The target was the Lin2157 protein from Listeria.

Target sequence: MVKVTYDGVYVLSVKEDVPAAGILHAGDLITEIDGQSFKSSQEFIDYIHSKKVGDTVKIKYKHGNKNEEASIKLTAIDKKGTPGIGITLVDDLEHHHHHH

Starting binder: NILEELYKMEKKIKNPKQRKKFKKFVKKAERLQKKGPGEDPDYRFDAVEVEVDGKYYYFFLYLI

Structure prediction before any mutation:
Amino acid sequence: MVKVTYDGVYVLSVKEDVPAAGILHAGDLITEIDGQSFKSSQEFIDYIHSKKVGDTVKIKYKHGNKNEEASIKLTAIDKKGTPGIGITLVDDLEHHHHHH
Amino acid sequence: NILEELYKMEKKIKNPKQRKKFKKFVKKAERLQKKGPGEDPDYRFDAVEVEVDGKYYYFFLYLI
């Protein structure tokens, strides 16, 4: 059986000077945001970009074998004032013919 | 472990130019996991496209 389920966003790293520091760690898996699951990293990114700096998002995540919840205040992650958590994610997309 | 998945993919890449670019991507991911993104703009986004078994994959890392 082909595995088609998206498990969530894997946290590759966390910035040192953001509210997520000390809450999220490398290797954590974020599974829900504001009570909703998401089907791709892009959905997660789009959701956060729809928010504003100073907004709080409630996440569910796995830390090792434990299910955790936290509220994280979004900060500006770049000079343009883009709202974010301050994590780096890594992901992949399978392309079939047309795309970069 | 996400790095282990990247290492597995690296071994499957047959095109030498793509494999070299993918190795650089993996090294960036390793540094990010060890040290975080810091202030370096080169660690905010990176992407590499590779072909494995006739399929194209677009790997990316992204500061969110």

All structures and binding effects described here were computed, and none was measured.

## Candidate 1: Y56W

Y56, on the binder's second strand, made a backbone hydrogen bond with target H95. Y56W left predicted binding about the same and was not kept. The tryptophan preserved that bond and reached target H98, but these histidines belong to an apparent purification tag, probably too mobile to offer much grip.

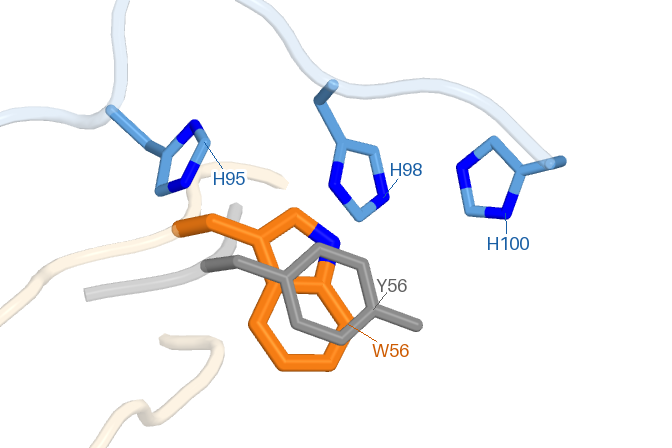
Y56W near target H95, H98 and H100, with the old side chain gray, the new one orange and target residues blue. Only one of the repeated predictions is pictured each time, with dashes for its possible hydrogen bonds; some don't hold up in repeat predictions, and the text doesn't count them.

## Candidate 2: I2V

I2V shortened a first-helix side chain that rested against target V90. The candidate performed much like the template in silico, so I2 stayed. Valine touched both Y10 and V90 of the target, suggesting that either branched hydrophobe suited this patch.

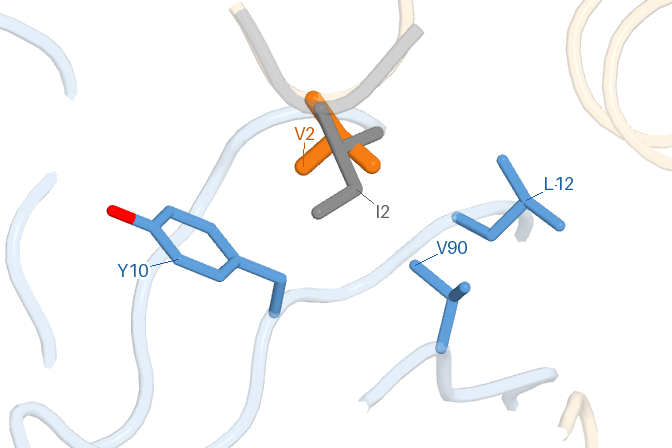
I2V beside target Y10, L12 and V90.

## Candidate 3: K55R/Y56W/Y57H/F59V

Along the second strand, K55 formed a salt bridge with target E94, Y56 paired with target H95, and Y57 and F59 lay against target E94 and D92, respectively. Together, the mutations were predicted to improve binding, and this became the template.

R55 kept the bridge and reached target H96, W56 added contact with target H97, and V59 still touched target D92. H57 gained a hydrogen bond to that aspartate. A polar partner for this acidic stretch plausibly helped, though only Y56W had been tried alone.

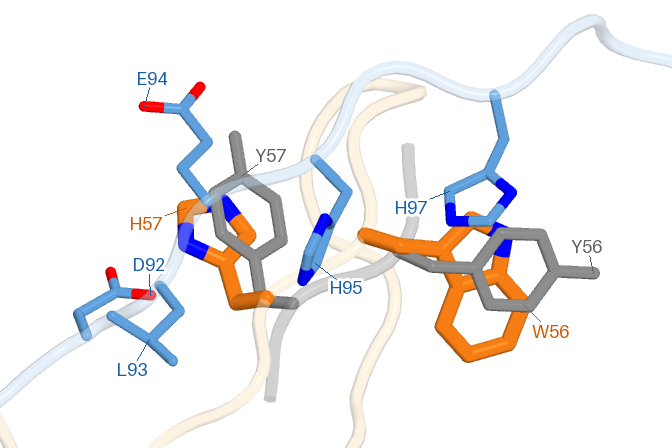
Y56W and Y57H along target D92, L93, E94, H95 and H97.

## Candidate 4: E5A/G36L

E5, in the first helix, had no lasting target contact, and loop residue G36 only grazed target S13. The pair outperformed the template in silico and was carried forward.

Neither new side chain engaged the target steadily. Elsewhere, binder K35 gained a hydrogen bond to the target's V14 backbone and binder D42 a salt bridge with target K15, while binder L32 and P37 lost contacts. Replacing the flexible glycine may have repositioned the loop, but E5A could also have contributed.

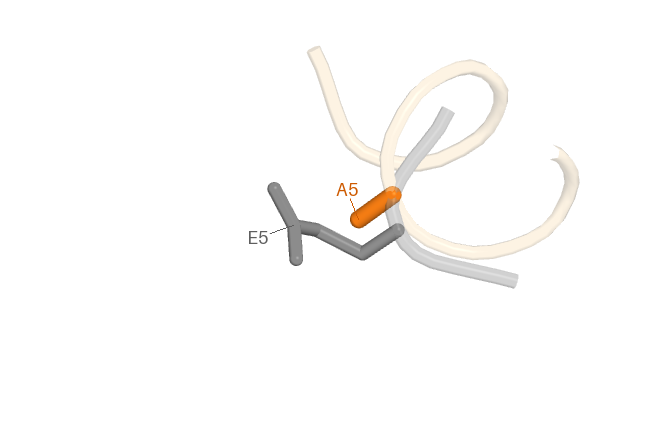
E5A, with no target residue close enough to draw.

## Candidate 5: A29L/L32T/K35Y/L63T

In the second helix, A29 touched target L12 and L32 brushed target L12 and S13. K35 bonded to target V14, while L63, on the second strand, lay against target K15, G86 and I87. This combination was expected to hurt binding and was dropped.

L29 and T32 added packing, but Y35 lost the loop's bond, and T63 traded leucine's contacts for a hydrogen bond to target T88. Those losses presumably outweighed the gains.

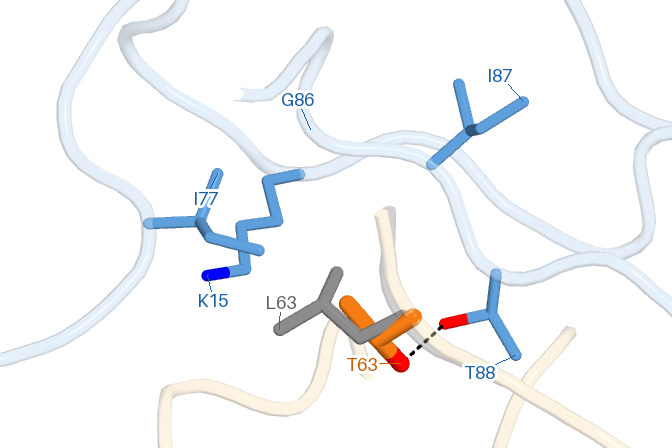
L63T among target K15, I77, G86, I87 and T88.

## Candidate 6: I2L/F25M/Y58E/Y62M

On the helices, I2 contacted target Y10 and V90, and F25 skimmed that valine. On the second strand, Y58 met target L93, and Y62 covered target I45, H49 and L89. The candidate underperformed the template in silico.

L2 added target L12, and M25 made no steady contact. Backbone pairing survived, but the E58 side chain left target L93 for H95, and M62 lost target H49. Reduced aromatic packing was a plausible cause.

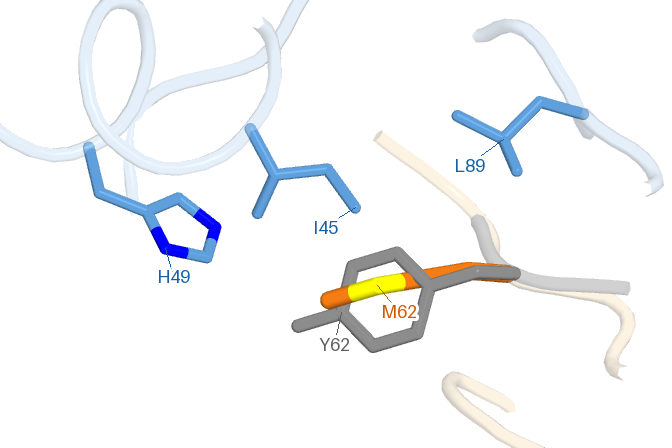
Y62M facing target I45, H49 and L89.

## Candidate 7: V59Y/L63M

V59 sat against target D92, and L63 against target K15, G86 and I87. With both replaced, the design was expected to be a far weaker binder. Y59 hydrogen-bonded to target D92, but M63 made only glancing contacts. Flexible methionine may have settled less well than leucine, although the bulky tyrosine could not be cleared of blame.

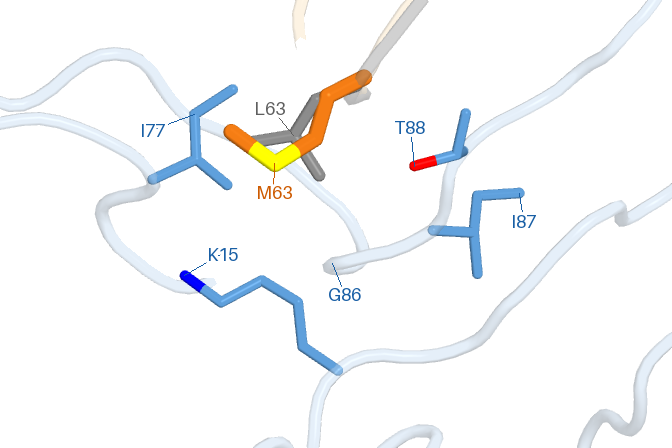
L63M near target K15, I77, G86, I87 and T88.

## Candidate 8: A29E/K35L/R44W/E49Q

A29 touched target L12, K35 bonded to target V14, and loop residue R44 had a hydrogen bond to target H49 and a salt bridge with target D78. E49, on the first strand, had no steady partner. These mutations were predicted to impair binding severely.

W44 lay against target I77 and D78 without arginine's polar bonds, L35 lost its hold, and Q49 stayed unengaged. E29 put a charge beside hydrophobic target L12. That mismatch and the lost loop bonds were both likely costs.

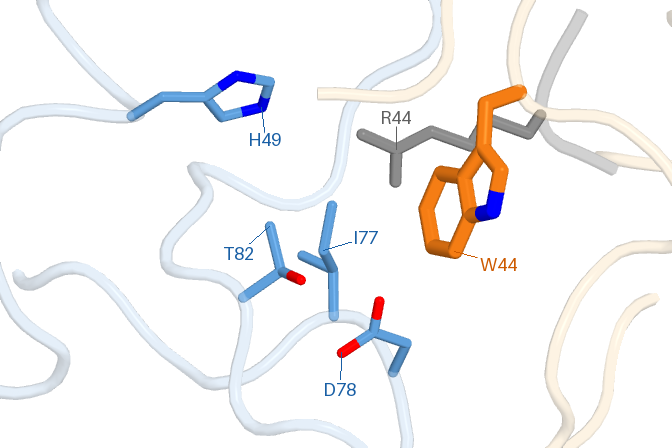
R44W with target H49, I77, D78 and T82.

## Candidate 9: H57R/L63K

H57 hydrogen-bonded to target D92 and touched target E94, while L63 nestled by target K15, G86 and I87. The candidate underperformed by a wide margin in silico. R57 formed a salt bridge with target D92, but K63 scarcely met the target. A positive charge probably fitted poorly between the target's K15 and its nearby isoleucines.

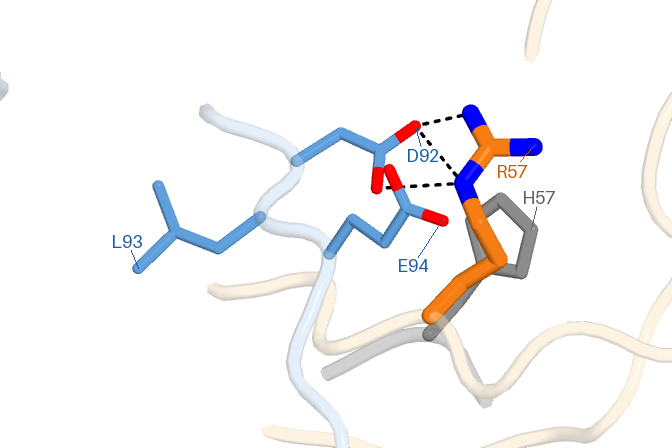
H57R beside target D92, L93 and E94.

## Candidate 10: F60T

F60, midway along the second strand, spread its ring over target L89, D91 and L93. F60T was predicted to impair binding. Threonine kept the backbone bond to target D91 but lost the packing, so this single mutation suggested that strand pairing needed support from a large hydrophobic side chain.

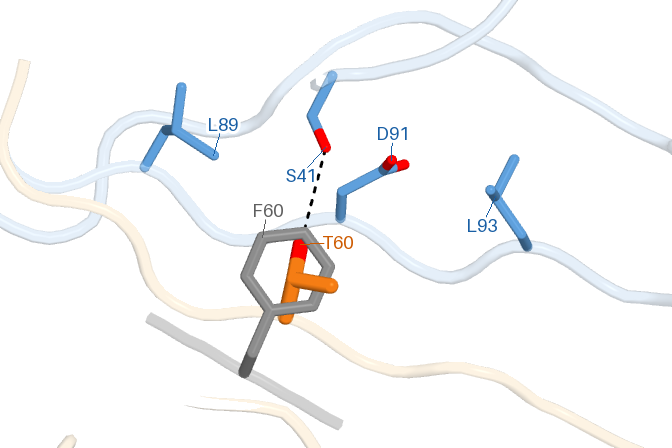
F60T with target S41, L89, D91 and L93.

## Candidate 11: L32M/Q33M/P41D/L63Y

L32 lightly touched target L12 and S13, as loop residue P41 did target K15. Q33, in the second helix, bonded to the target's L12 backbone and contacted its A26, and L63 met target K15, G86 and I87. The set was expected to hurt binding badly.

M32 gained a backbone bond to target S13, but M33 lost glutamine's hydrogen bond, D41 found no partner, and Y63 exchanged target K15 for I77. Binder K35 and D42 also lost their polar links, hinting at a displaced loop.

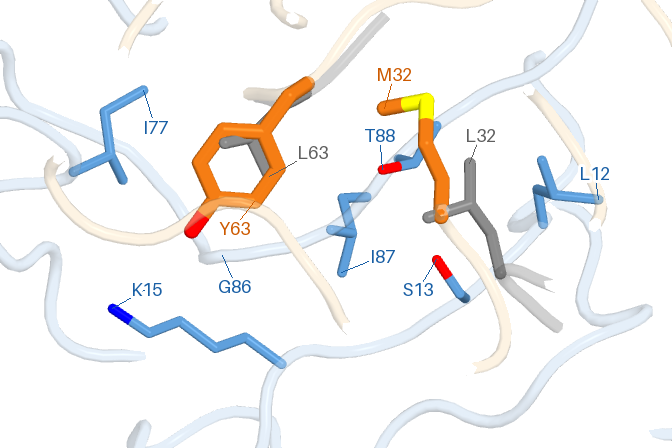
L63Y and L32M with target L12, S13, K15, I77, G86, I87 and T88.

## Candidate 12: R55S/V59R

R55 formed a salt bridge with target E94, and V59 rested on target D92. A much weaker binder was expected from this pair. S55 replaced the bridge with hydrogen bonds to target E94 and H96, while R59 gained a bridge to target D92. Binder Q33 and I64 lost contacts elsewhere, but these changes did not readily explain so large a drop.

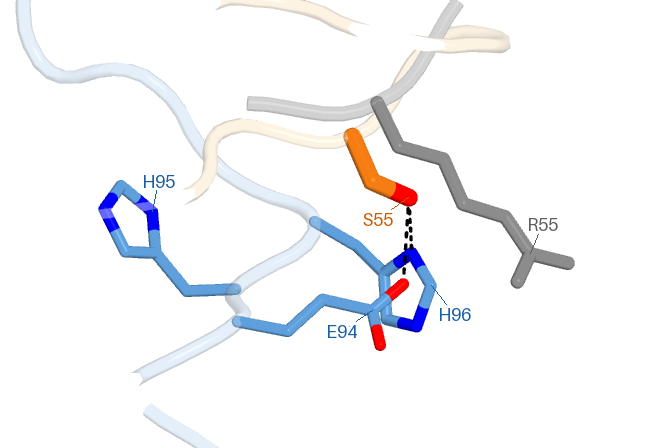
R55S near target E94, H95 and H96.

## Candidate 13: Y58D/I64L

Y58 lay against target L93, and the binder's terminal I64 occupied a pocket lined by target F44, I45, I48, H49 and I87. In silico, the candidate greatly underperformed the template.

Backbone bonds held, but D58 turned toward target H95, and L64 exchanged packing with target H49 and I87 for L89. The pocket may prefer isoleucine's shape, though losing the tyrosine could matter as much.

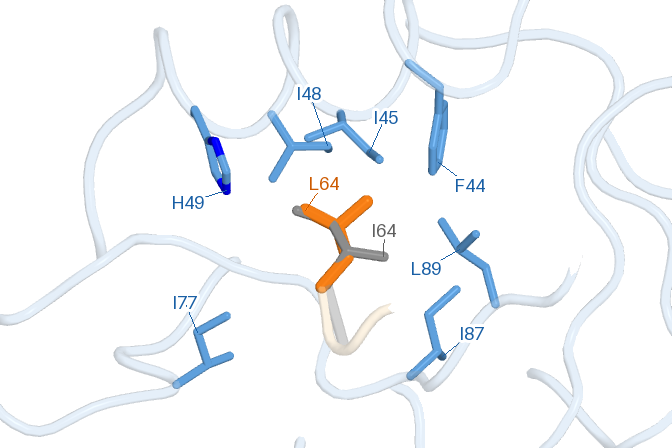
I64L among target F44, I45, I48, H49, I77, I87 and L89.

## Candidate 14: H57R/F60K

H57 bonded to target D92, and F60 covered target L89, D91 and L93. Changing both was expected to hurt binding. R57 again bridged to target D92, and K60 hydrogen-bonded to target S41 and Q42. These polar gains apparently failed to repay the ring's lost packing, consistent with F60T.

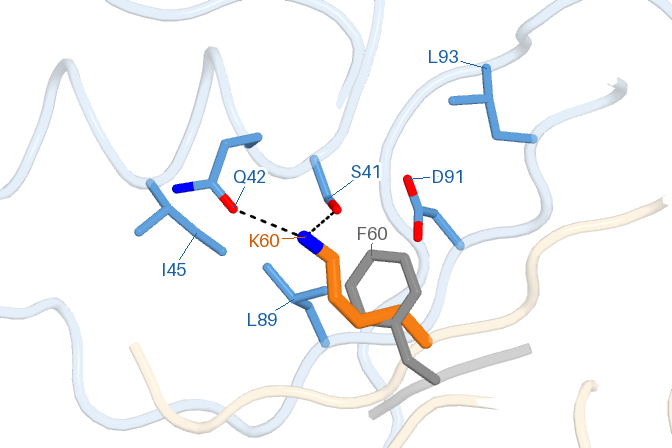
F60K with target S41, Q42, I45, L89, D91 and L93.

## Candidate 15: Q33N

Q33N shortened the side chain that bonded to the target's L12 backbone and touched its A26. It was predicted to improve binding and entered the template.

N33 kept the hydrogen bond and let go of target A26. Binder L32 settled against target L12, and binder G38 and D40 engaged target E16 and K15, respectively, although binder D42 lost its bridge. The shorter amide may have drawn the helix and loop closer to the target.

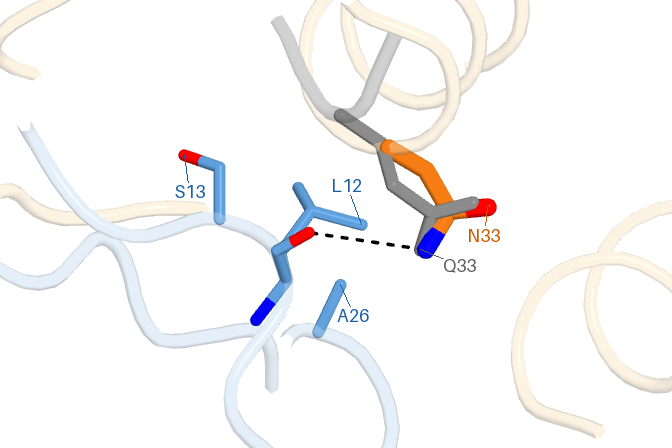
Q33N beside target L12, S13 and A26.

## Candidate 16: Y62Q/I64V

Y62 covered target I45, H49 and L89, next to I64 in its hydrophobic pocket. This candidate was expected to be a weaker binder than the new template. Q62 retained only backbone pairing, and V64 lost packing with target F44, H49 and I87 while gaining L89. Both side chains probably buried less nonpolar surface.

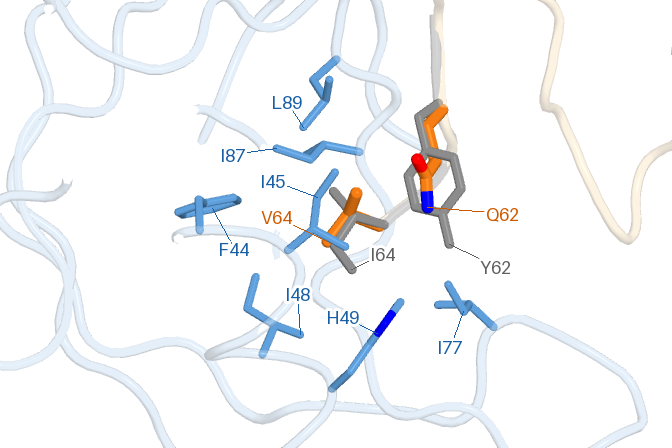
I64V and Y62Q with target F44, I45, I48, H49, I77, I87 and L89.

## Candidate 17: Y62Q

Y62Q alone replaced the ring lying over target I45, H49 and L89. It underperformed in silico, so tyrosine stayed. Glutamine again kept only the backbone bond to target L89, and binder G38 and D40 lost their contacts. The ring therefore seemed important in itself, while the effect of I64V remained unresolved.

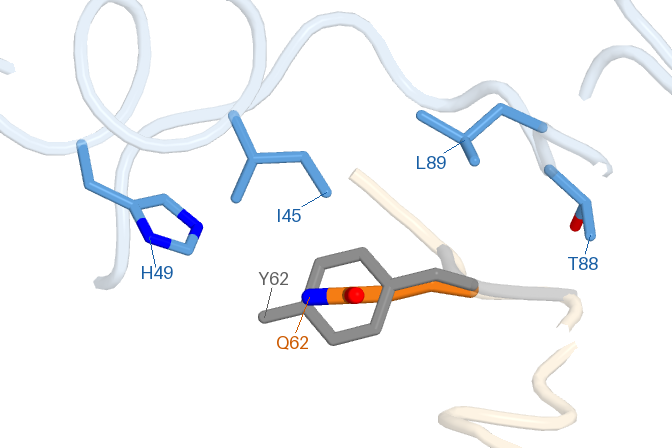
Y62Q facing target I45, H49, T88 and L89.

## The final design

The best design was candidate 15, carrying E5A/Q33N/G36L/K55R/Y56W/Y57H/F59V. It far outperformed the start in silico, with a confidently predicted interface.

Final binder: NILEALYKMEKKIKNPKQRKKFKKFVKKAERLNKKLPGEDPDYRFDAVEVEVDGRWHYVFLYLI

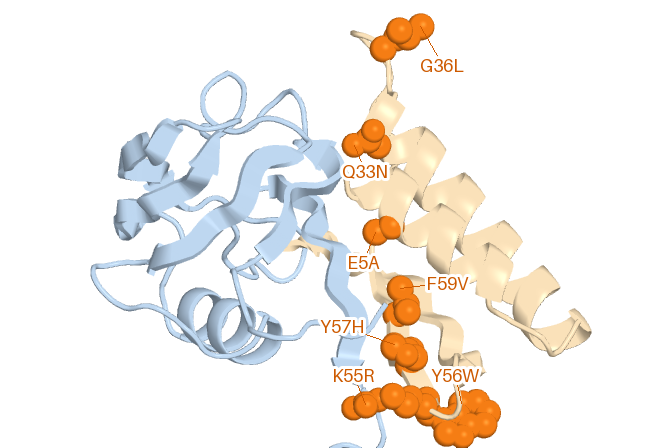
The final complex, with the target pale blue, the binder pale orange and side chains changed from the start as orange spheres.

The predictions favored a binder strand paired along target I85 to H95, with hydrophobic side chains at its C-terminal end. Single mutations supported the aromatic rings of binder F60 and Y62, whereas support for Y58, L63 and I64 came only from combinations. Opposite the acidic target D92 and E94, they favored binder R55, H57 and a small V59 as a group, though contacts from target L93 onward involved the apparent tag and its linker and might not transfer to the native protein.

Beside the strand, they favored a short amide at binder 33 for the target's L12 backbone and, less certainly, A5 with L36 and the polar reach of K35 and R44. They disfavored trading hydrophobic packing for polar groups at binder 60 and 62, along with every combination that replaced L63, even when new hydrogen bonds or salt bridges appeared.